Mutations at the interface of a minibinder with TusC

The binder covers a largely hydrophobic surface of the sulfurtransferase complex subunit TusC from Halieaceae, formed by the target's C-terminal strand and flanking helices, with arginines around the rim. All structures and outcomes are computed: each effect is judged from a predicted complex, with no laboratory measurement.

Target sequence: MSTKQSRKTLIITRHAPYAMGTAKAALDTILAMAAFDQPVSILFQGEGVLQLLPGQDSENSGMKSLLRQIASLVLYDVERVYVDSASADRFAVDLSTCPIAVCSLQQNQIRDLLLEHDTLLGF

Starting binder, 64 residues: MTQEEFVEKFQEYAEKKNIKGIVFEEYEDGIPVIDFPAEYPNSGSSPEKFEEVIKAFLEFLIEN

Co-folded model of the target and the binder:
């Protein structure tokens, strides 16, 4: 009897929550992956780390509560949530206030993360 | 299958199905990344195009 391993997919989300629809597209892709029982993890990098700021939901941005949607997904179907620590520092994002459990990674750890997955999807 | 082999085969699959809007990029040190067409109403993109790309990727991923 053999165990077929599902391919591991890393979604890299790199844009601010209000700049374009790319952050929402990343969420929609995660939903689709989850619906087909495909393992998925998320890396927040660059301006994407701004999606983790708690005040984004209370502003009159016209966007649905993006952070609440991310938190909901992580509860059910996402294996790991990673954050680029250099990006968090650059944009002054305090991860201790994040409502989602995240793994903060340094540059060498990010390289290992990228190579550990079978495929990388960019948003 | 290596990351590079996966991307090459997916690119062939997408071309065969005439799927457009996918960008094949490289991260640091040549690590391949597949960028999806992720435009929303403010950019004028079509939701059908995005759904087509996701469906093709999932079909390929499940079969390979």
């Amino acid at each position: 009897m053999s165990t077929k391993q599902s391919r591991k997919t890393l979604i890299i989300t790199r844009h601010a929550p209000y700049a374009m629809g790319t952050a929402k597209a990343a969420l929609d892709t995660i939903l689709a992956m989850a619906a087909f029982d495909q393992p998925v993890s998320i890396l927040f990098q660059g301006e994407g780390v701004l999606q983790l700021l708690p005040g984004q939901d209370s502003e009159n941005s016209g966007m649905k509560s993006l952070l609440r949607q991310i938190a909901s997904l992580v509860l059910y179907d996402v294996e790991r949530v990673y954050v680029d620590s250099a990006s968090a520092d650059r944009f002054a994002v305090d991860l201790s206030t994040c409502p989602i459990a995240v793994c903060s990674l340094q540059q060498n750890q990010i390289r290992d993360l990228l190579l550990e997955h079978d495929t990388l999807l960019g948003f | 299958m290596t990351q590079e082999e996966f991307v090459e085969k997916f690119q062939e699959y997408a071309e065969k199905k005439n799927i457009k809007g996918i960008v094949f990029e490289e991260y640091e040190d040549g690590i391949p990344v597949i960028d999806f067409p992720a435009e929303y109403p403010n950019s004028g993109s079509s939701p059908e195009k995005f759904e087509e790309v996701i469906k093709a990727f999932l079909e390929f991923l499940i079969e390979n």

The binder's second strand pairs with target Leu120 and Gly122, while its second helix lies across target Met33 and Phe36. Each variant is compared with the parent sequence, the best design so far. Mutations are always in the binder and are discarded unless stated otherwise.

1. Changing aspartate 29 to asparagine, leucine 61 to alanine and asparagine 64 to histidine weakens the modelled interaction. Binder Asn29 lacks the charge for the salt bridge with target Arg111, and the short Ala61 gives up target Met33 and Gln38. Either loss could contribute. Binder His64 keeps the backbone hydrogen bond to target Arg7.

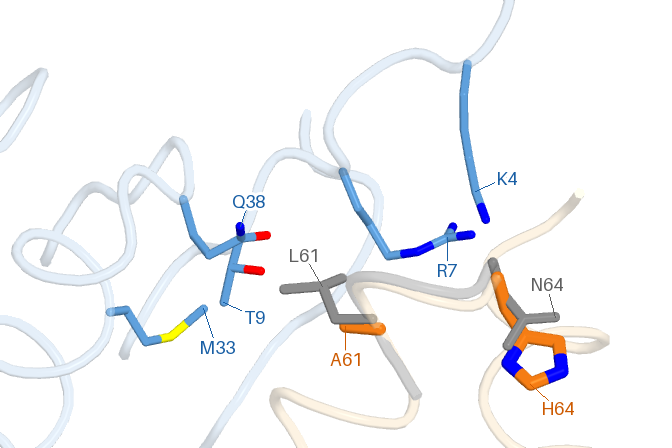
Leucine 61 to alanine and asparagine 64 to histidine near target Arg7, Met33 and Gln38, with old side chains gray, new ones orange and target residues blue. These views use one predicted model apiece and draw its polar contacts as dashes; some don't hold up in repeat predictions, and the text doesn't count them.

2. With isoleucine 31 to leucine and isoleucine 34 to threonine, computed binding drops sharply. No reliable pose emerges. In the parent, binder Ile31 rests on target Leu114 and Leu115, and Ile34 pairs with the target strand beside Leu121. Polar threonine may suit that greasy site poorly, but the two effects cannot be separated.

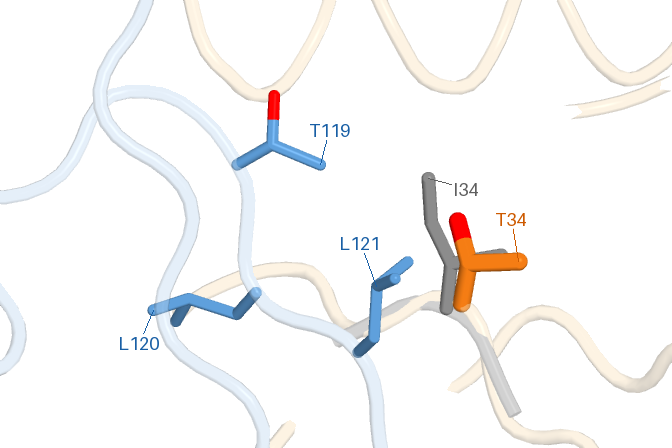
Isoleucine 34 to threonine beside target Thr119, Leu120 and Leu121.

3. Tyrosine 27 to leucine with phenylalanine 57 to isoleucine is predicted to destabilize the complex. Binder Leu27 has no hydroxyl to hydrogen-bond with target Gln45 and only grazes Leu114. On the second helix, binder Ile57 keeps target Leu121 but loses Met33 and Thr119, suggesting that the rings fill these sites better.

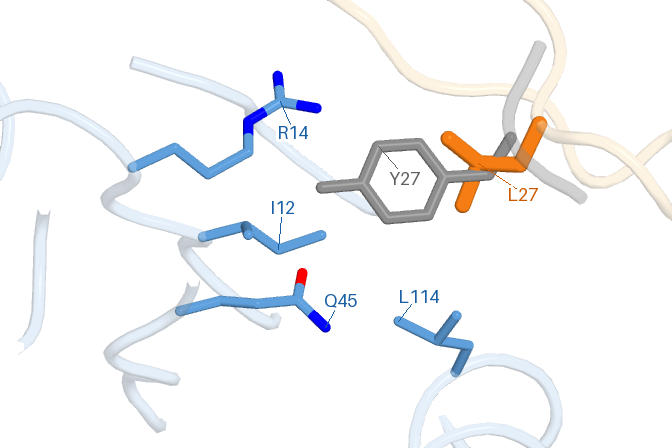
Tyrosine 27 to leucine near target Arg14, Gln45 and Leu114.

4. Tyrosine 40 to glutamine and isoleucine 54 to glutamate leave computed binding about the same. Binder Tyr40 only brushes target Thr22, so there is little to lose. Binder Glu54 loosens the contact with target Thr29, while Phe57 gains one with target Thr9. Helix position 54 apparently tolerates a charge in this parent.

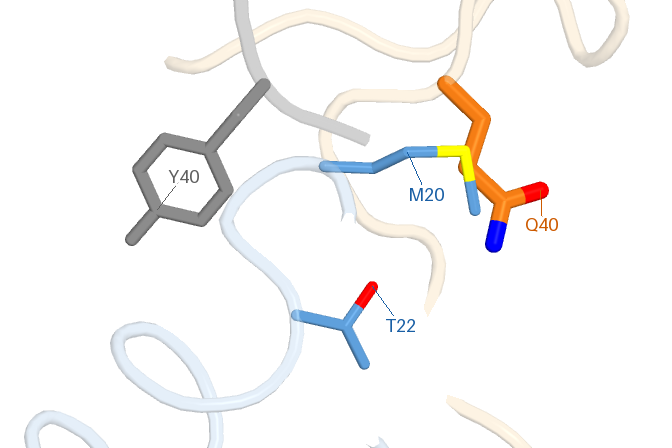
Tyrosine 40 to glutamine near target Met20 and Thr22, with the old binder overlaid on the new pose.

5. The modelled interaction gets weaker with glutamate 25 to tryptophan, glutamate 28 to methionine and tyrosine 40 to histidine. Yet contacts increase: binder Trp25 lies against target Arg14, and Met28 against target Gln107, Ile110, Arg111 and Leu114. Binder His40 makes no lasting contact. Removing two negative charges from the first strand, near target arginines, may outweigh the added packing.

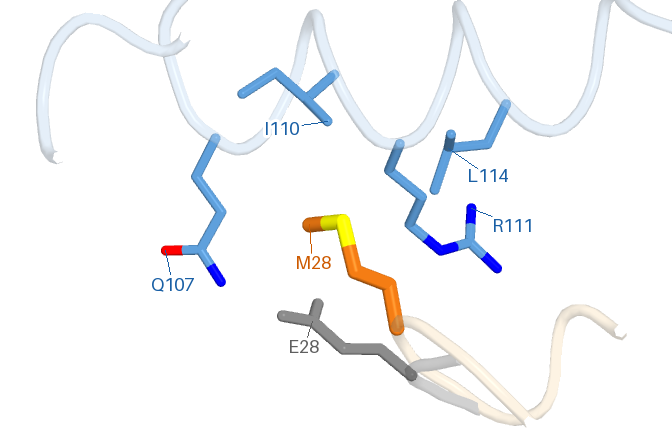
Glutamate 28 to methionine beside target Gln107, Ile110, Arg111 and Leu114.

6. Together, aspartate 35 to tyrosine, phenylalanine 50 to arginine and isoleucine 62 to phenylalanine are predicted to stabilize the complex. Binder Tyr35 trades a salt bridge with target Arg14 for packing on Gly122. Binder Arg50 leaves target Asp28 and Phe123 and hydrogen-bonds to Thr22 and the Met20 backbone, polar groups that phenylalanine cannot satisfy. Binder Phe62 keeps target Phe36 and adds Gln38. No single mutation can be credited, and all three enter the parent sequence.

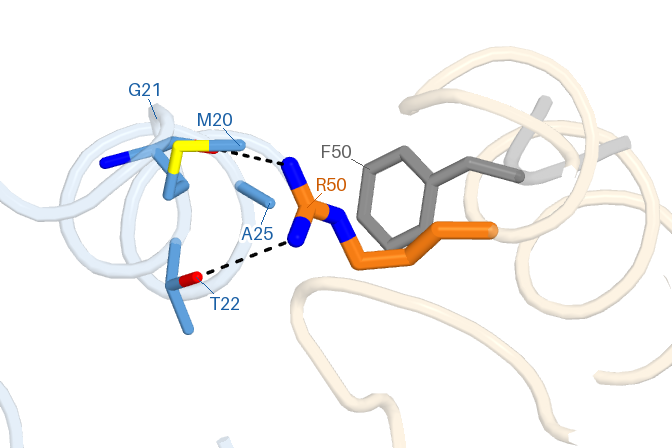
Phenylalanine 50 to arginine near target Met20, Thr22 and Ala25, with the old binder overlaid on the new pose.

7. Computed binding goes down with valine 33 to leucine and alanine 38 to proline. Binder Leu33 keeps target Leu120 and Leu121 and adds Gly122, while Pro38 only skims target His15 and Thr22. The contacts offer no clear explanation, though β-branched valine generally suits a strand better than leucine.

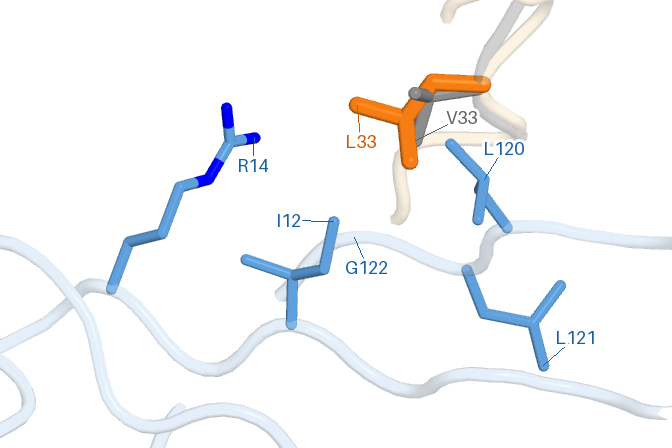
Valine 33 to leucine beside target Leu120, Leu121 and Gly122.

8. Tyrosine 27 to leucine, now with glutamate 39 to glutamine, makes the modelled interaction much weaker. Binder Leu27 holds target Leu114 but again forfeits the hydrogen bond to Gln45. In the loop, binder Gln39 gains packing on target Met20. The missing hydroxyl is a plausible cause, although the lost charge may also matter.

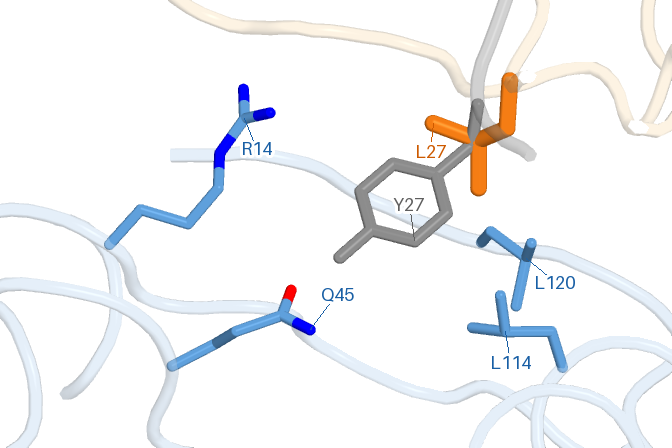
Tyrosine 27 to leucine among target Arg14, Gln45, Leu114 and Leu120.

9. Phenylalanine 6 to lysine, glutamate 25 to alanine and isoleucine 31 to methionine are predicted to destabilize the complex severely. The binder's placement becomes uncertain. In the parent, binder Phe6 packs against target Arg7 and Thr119, Glu25 forms a salt bridge with target Arg14, and Ile31 covers target Leu114 and Leu115. Lysine could repel target Arg7, alanine cannot form the bridge, and flexible methionine may fit less snugly.

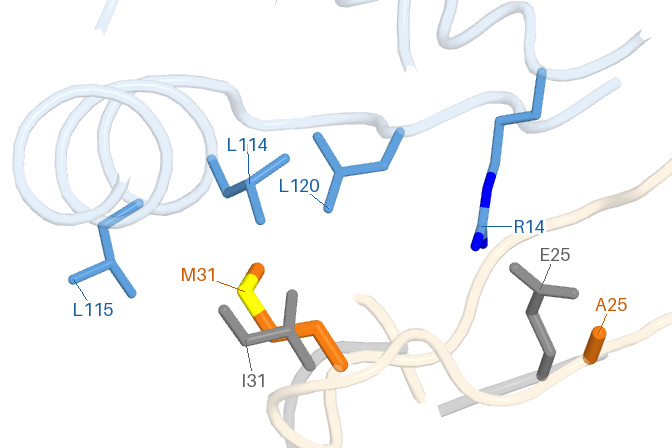
Isoleucine 31 to methionine and glutamate 25 to alanine near target Arg14, Leu114 and Leu115.

10. Combining alanine 38 to proline with leucine 61 to phenylalanine raises computed binding. Binder Pro38 now settles against target His15, Met20 and Thr22. Binder Phe61 spans target Arg7, Met33 and Gln38, where this parent's leucine holds only Met33. Since the same proline accompanies a loss in variant 7, its value may depend on the other mutation, or the larger ring may supply the gain. Both are retained.

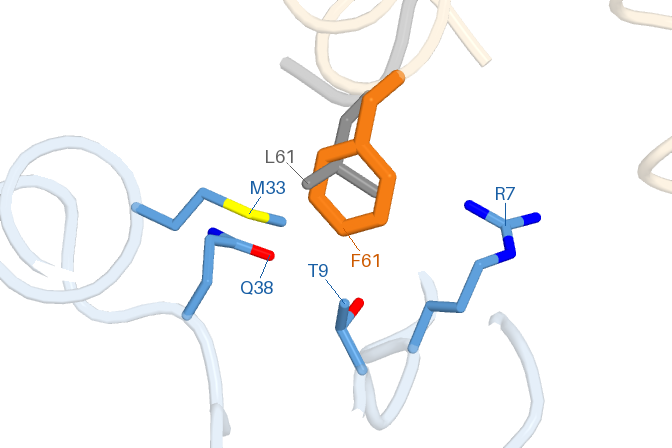
Leucine 61 to phenylalanine beside target Arg7, Met33 and Gln38.

11. The modelled interaction gets stronger with glutamate 4 to lysine and glutamine 11 to lysine. Both positions lie on the binder's first helix, and neither contacts the target consistently before or after, so contacts do not explain the gain. An indirect effect on the helix or on overall charge is possible. Both lysines join the parent sequence.

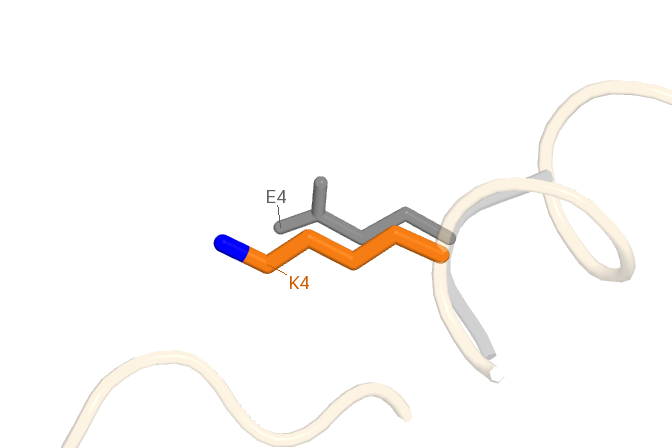
Glutamate 4 to lysine, with no target residue close enough to draw.

12. Proline 41 to valine with glutamate 59 to isoleucine lowers computed binding. Neither the loop position nor the helix position holds a steady target contact. Elsewhere, some contacts form, but binder Pro38 loses target Thr22 and Phe57 loses target Thr119. Any cause is probably indirect, perhaps a less rigid loop.

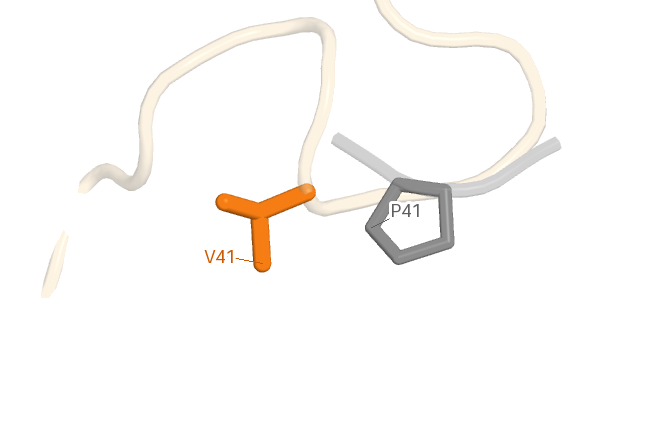
Proline 41 to valine, with the old binder overlaid on the new pose and no target residue close enough to draw.

13. Glutamate 39 to glutamine and asparagine 42 to leucine are predicted to destabilize the complex. Binder residue 39 only grazes target Met20 in either form, and the hydrophobic Leu42 finds no partner on the target. Binder Phe57 again loses target Thr119, but these loop contacts do little to explain the result.

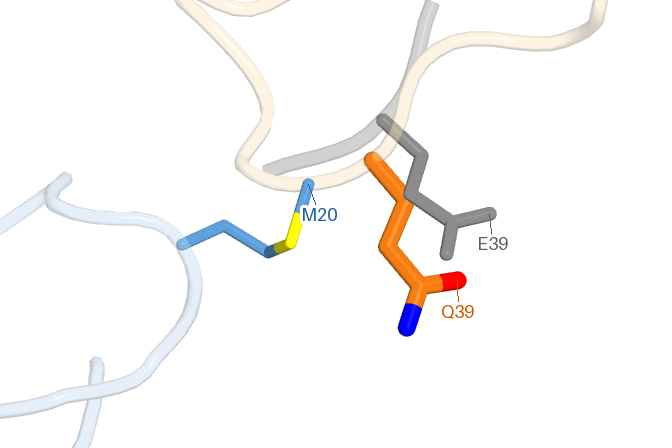
Glutamate 39 to glutamine near target Met20.

14. Computed binding falls with tyrosine 27 to leucine, valine 33 to leucine and tyrosine 40 to glutamate. In this parent, binder Tyr27 packs against target Ile12 and Leu114 and hydrogen-bonds to Arg14 and Gln45; leucine keeps only Leu114. Binder Leu33 again adds target Gly122, and Glu40 makes no stable contact. Every variant carrying Leu27 fares worse, suggesting that the site needs tyrosine's reach and hydroxyl.

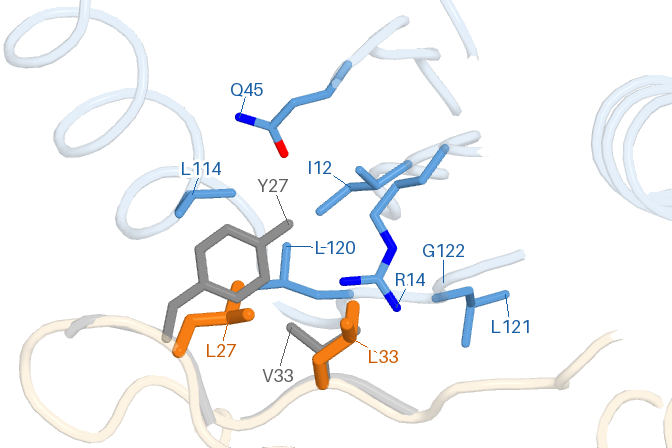
Valine 33 to leucine and tyrosine 27 to leucine near target Ile12, Arg14, Gln45 and Leu120.

15. Isoleucine 54 to alanine plus leucine 58 to valine greatly weakens the modelled interaction. Binder Ala54 no longer reaches target Phe123, and Val58 shifts from target Met33 to Phe36. Binder Pro38 and Arg50 also lose their hold on target Met20. Shrinking both side chains may unseat the helix; given the tolerated glutamate in variant 4, size may matter more than hydrophobicity at position 54.

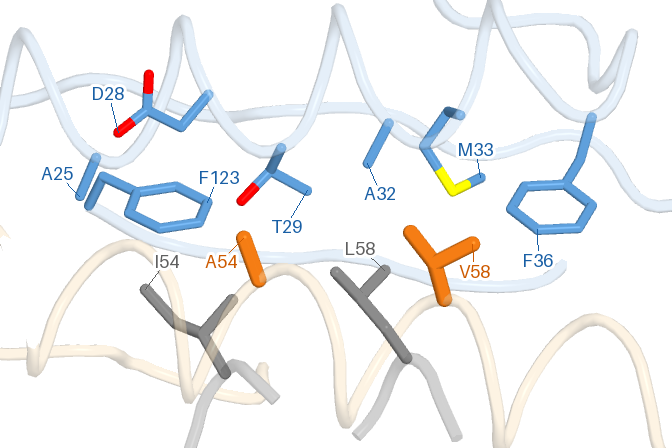
Leucine 58 to valine and isoleucine 54 to alanine near target Thr29, Met33, Phe36 and Phe123.

16. Phenylalanine 36 to leucine, arginine 50 to isoleucine and phenylalanine 62 to leucine send computed binding down steeply. Binder Leu36 and Leu62 keep their predecessors' partners, though with smaller surfaces. Binder Ile50 cannot hydrogen-bond to the target Met20 backbone and loses Thr22. That is the clearest local change, but the missing rings may share responsibility.

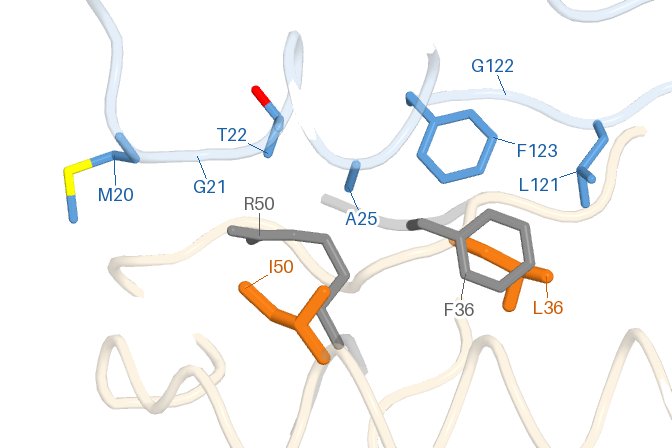
Phenylalanine 36 to leucine and arginine 50 to isoleucine near target Met20, Thr22, Leu121 and Phe123.

The best design is variant 11, which combines the mutations of variants 6, 10 and 11. Its interface is modelled with confidence, and its predicted binding is far stronger than that of the starting binder.

Final sequence: MTQKEFVEKFKEYAEKKNIKGIVFEEYEDGIPVIYFPPEYPNSGSSPEKREEVIKAFLEFFFEN

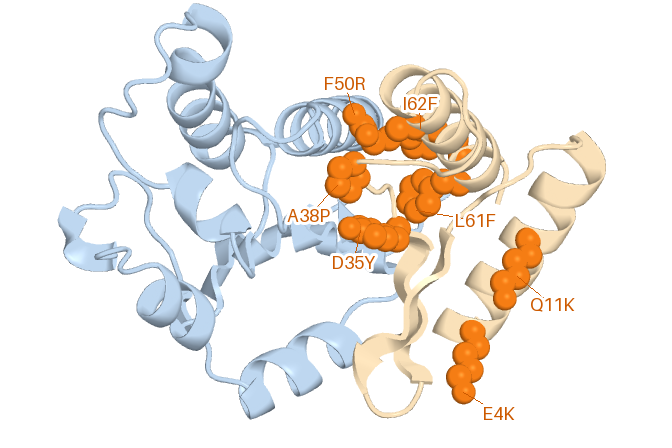
The final complex, with the target pale blue, the binder pale orange and side chains that differ from the start as orange spheres.

The predictions favor a binder that pairs with the target's C-terminal strand and covers the surrounding hydrophobic surface. Along that strand they favor binder Val33, Ile34, Tyr35 and Phe36, with Ile31 on target Leu114 and Leu115. The second helix does best with substantial side chains at 54 and 58 and aromatic rings at 57, 61 and 62, covering target Phe123, Leu121, Met33, Phe36 and Gln38. Binder Phe6 lies against target Arg7, and Pro38 against target His15, Met20 and Thr22.

At the rim, the predictions favor matched polar groups: binder Tyr27 for target Gln45 and Arg14, acids at 25 and 29 for target Arg14 and Arg111, and Arg50 for the target Met20 backbone. Because mutations always come in groups, these preferences are inferences. The models argue against shortening the packed side chains, replacing binder Tyr27 or Ile31, and trading polar residues at or beyond the rim for hydrophobic ones, even when that adds contacts.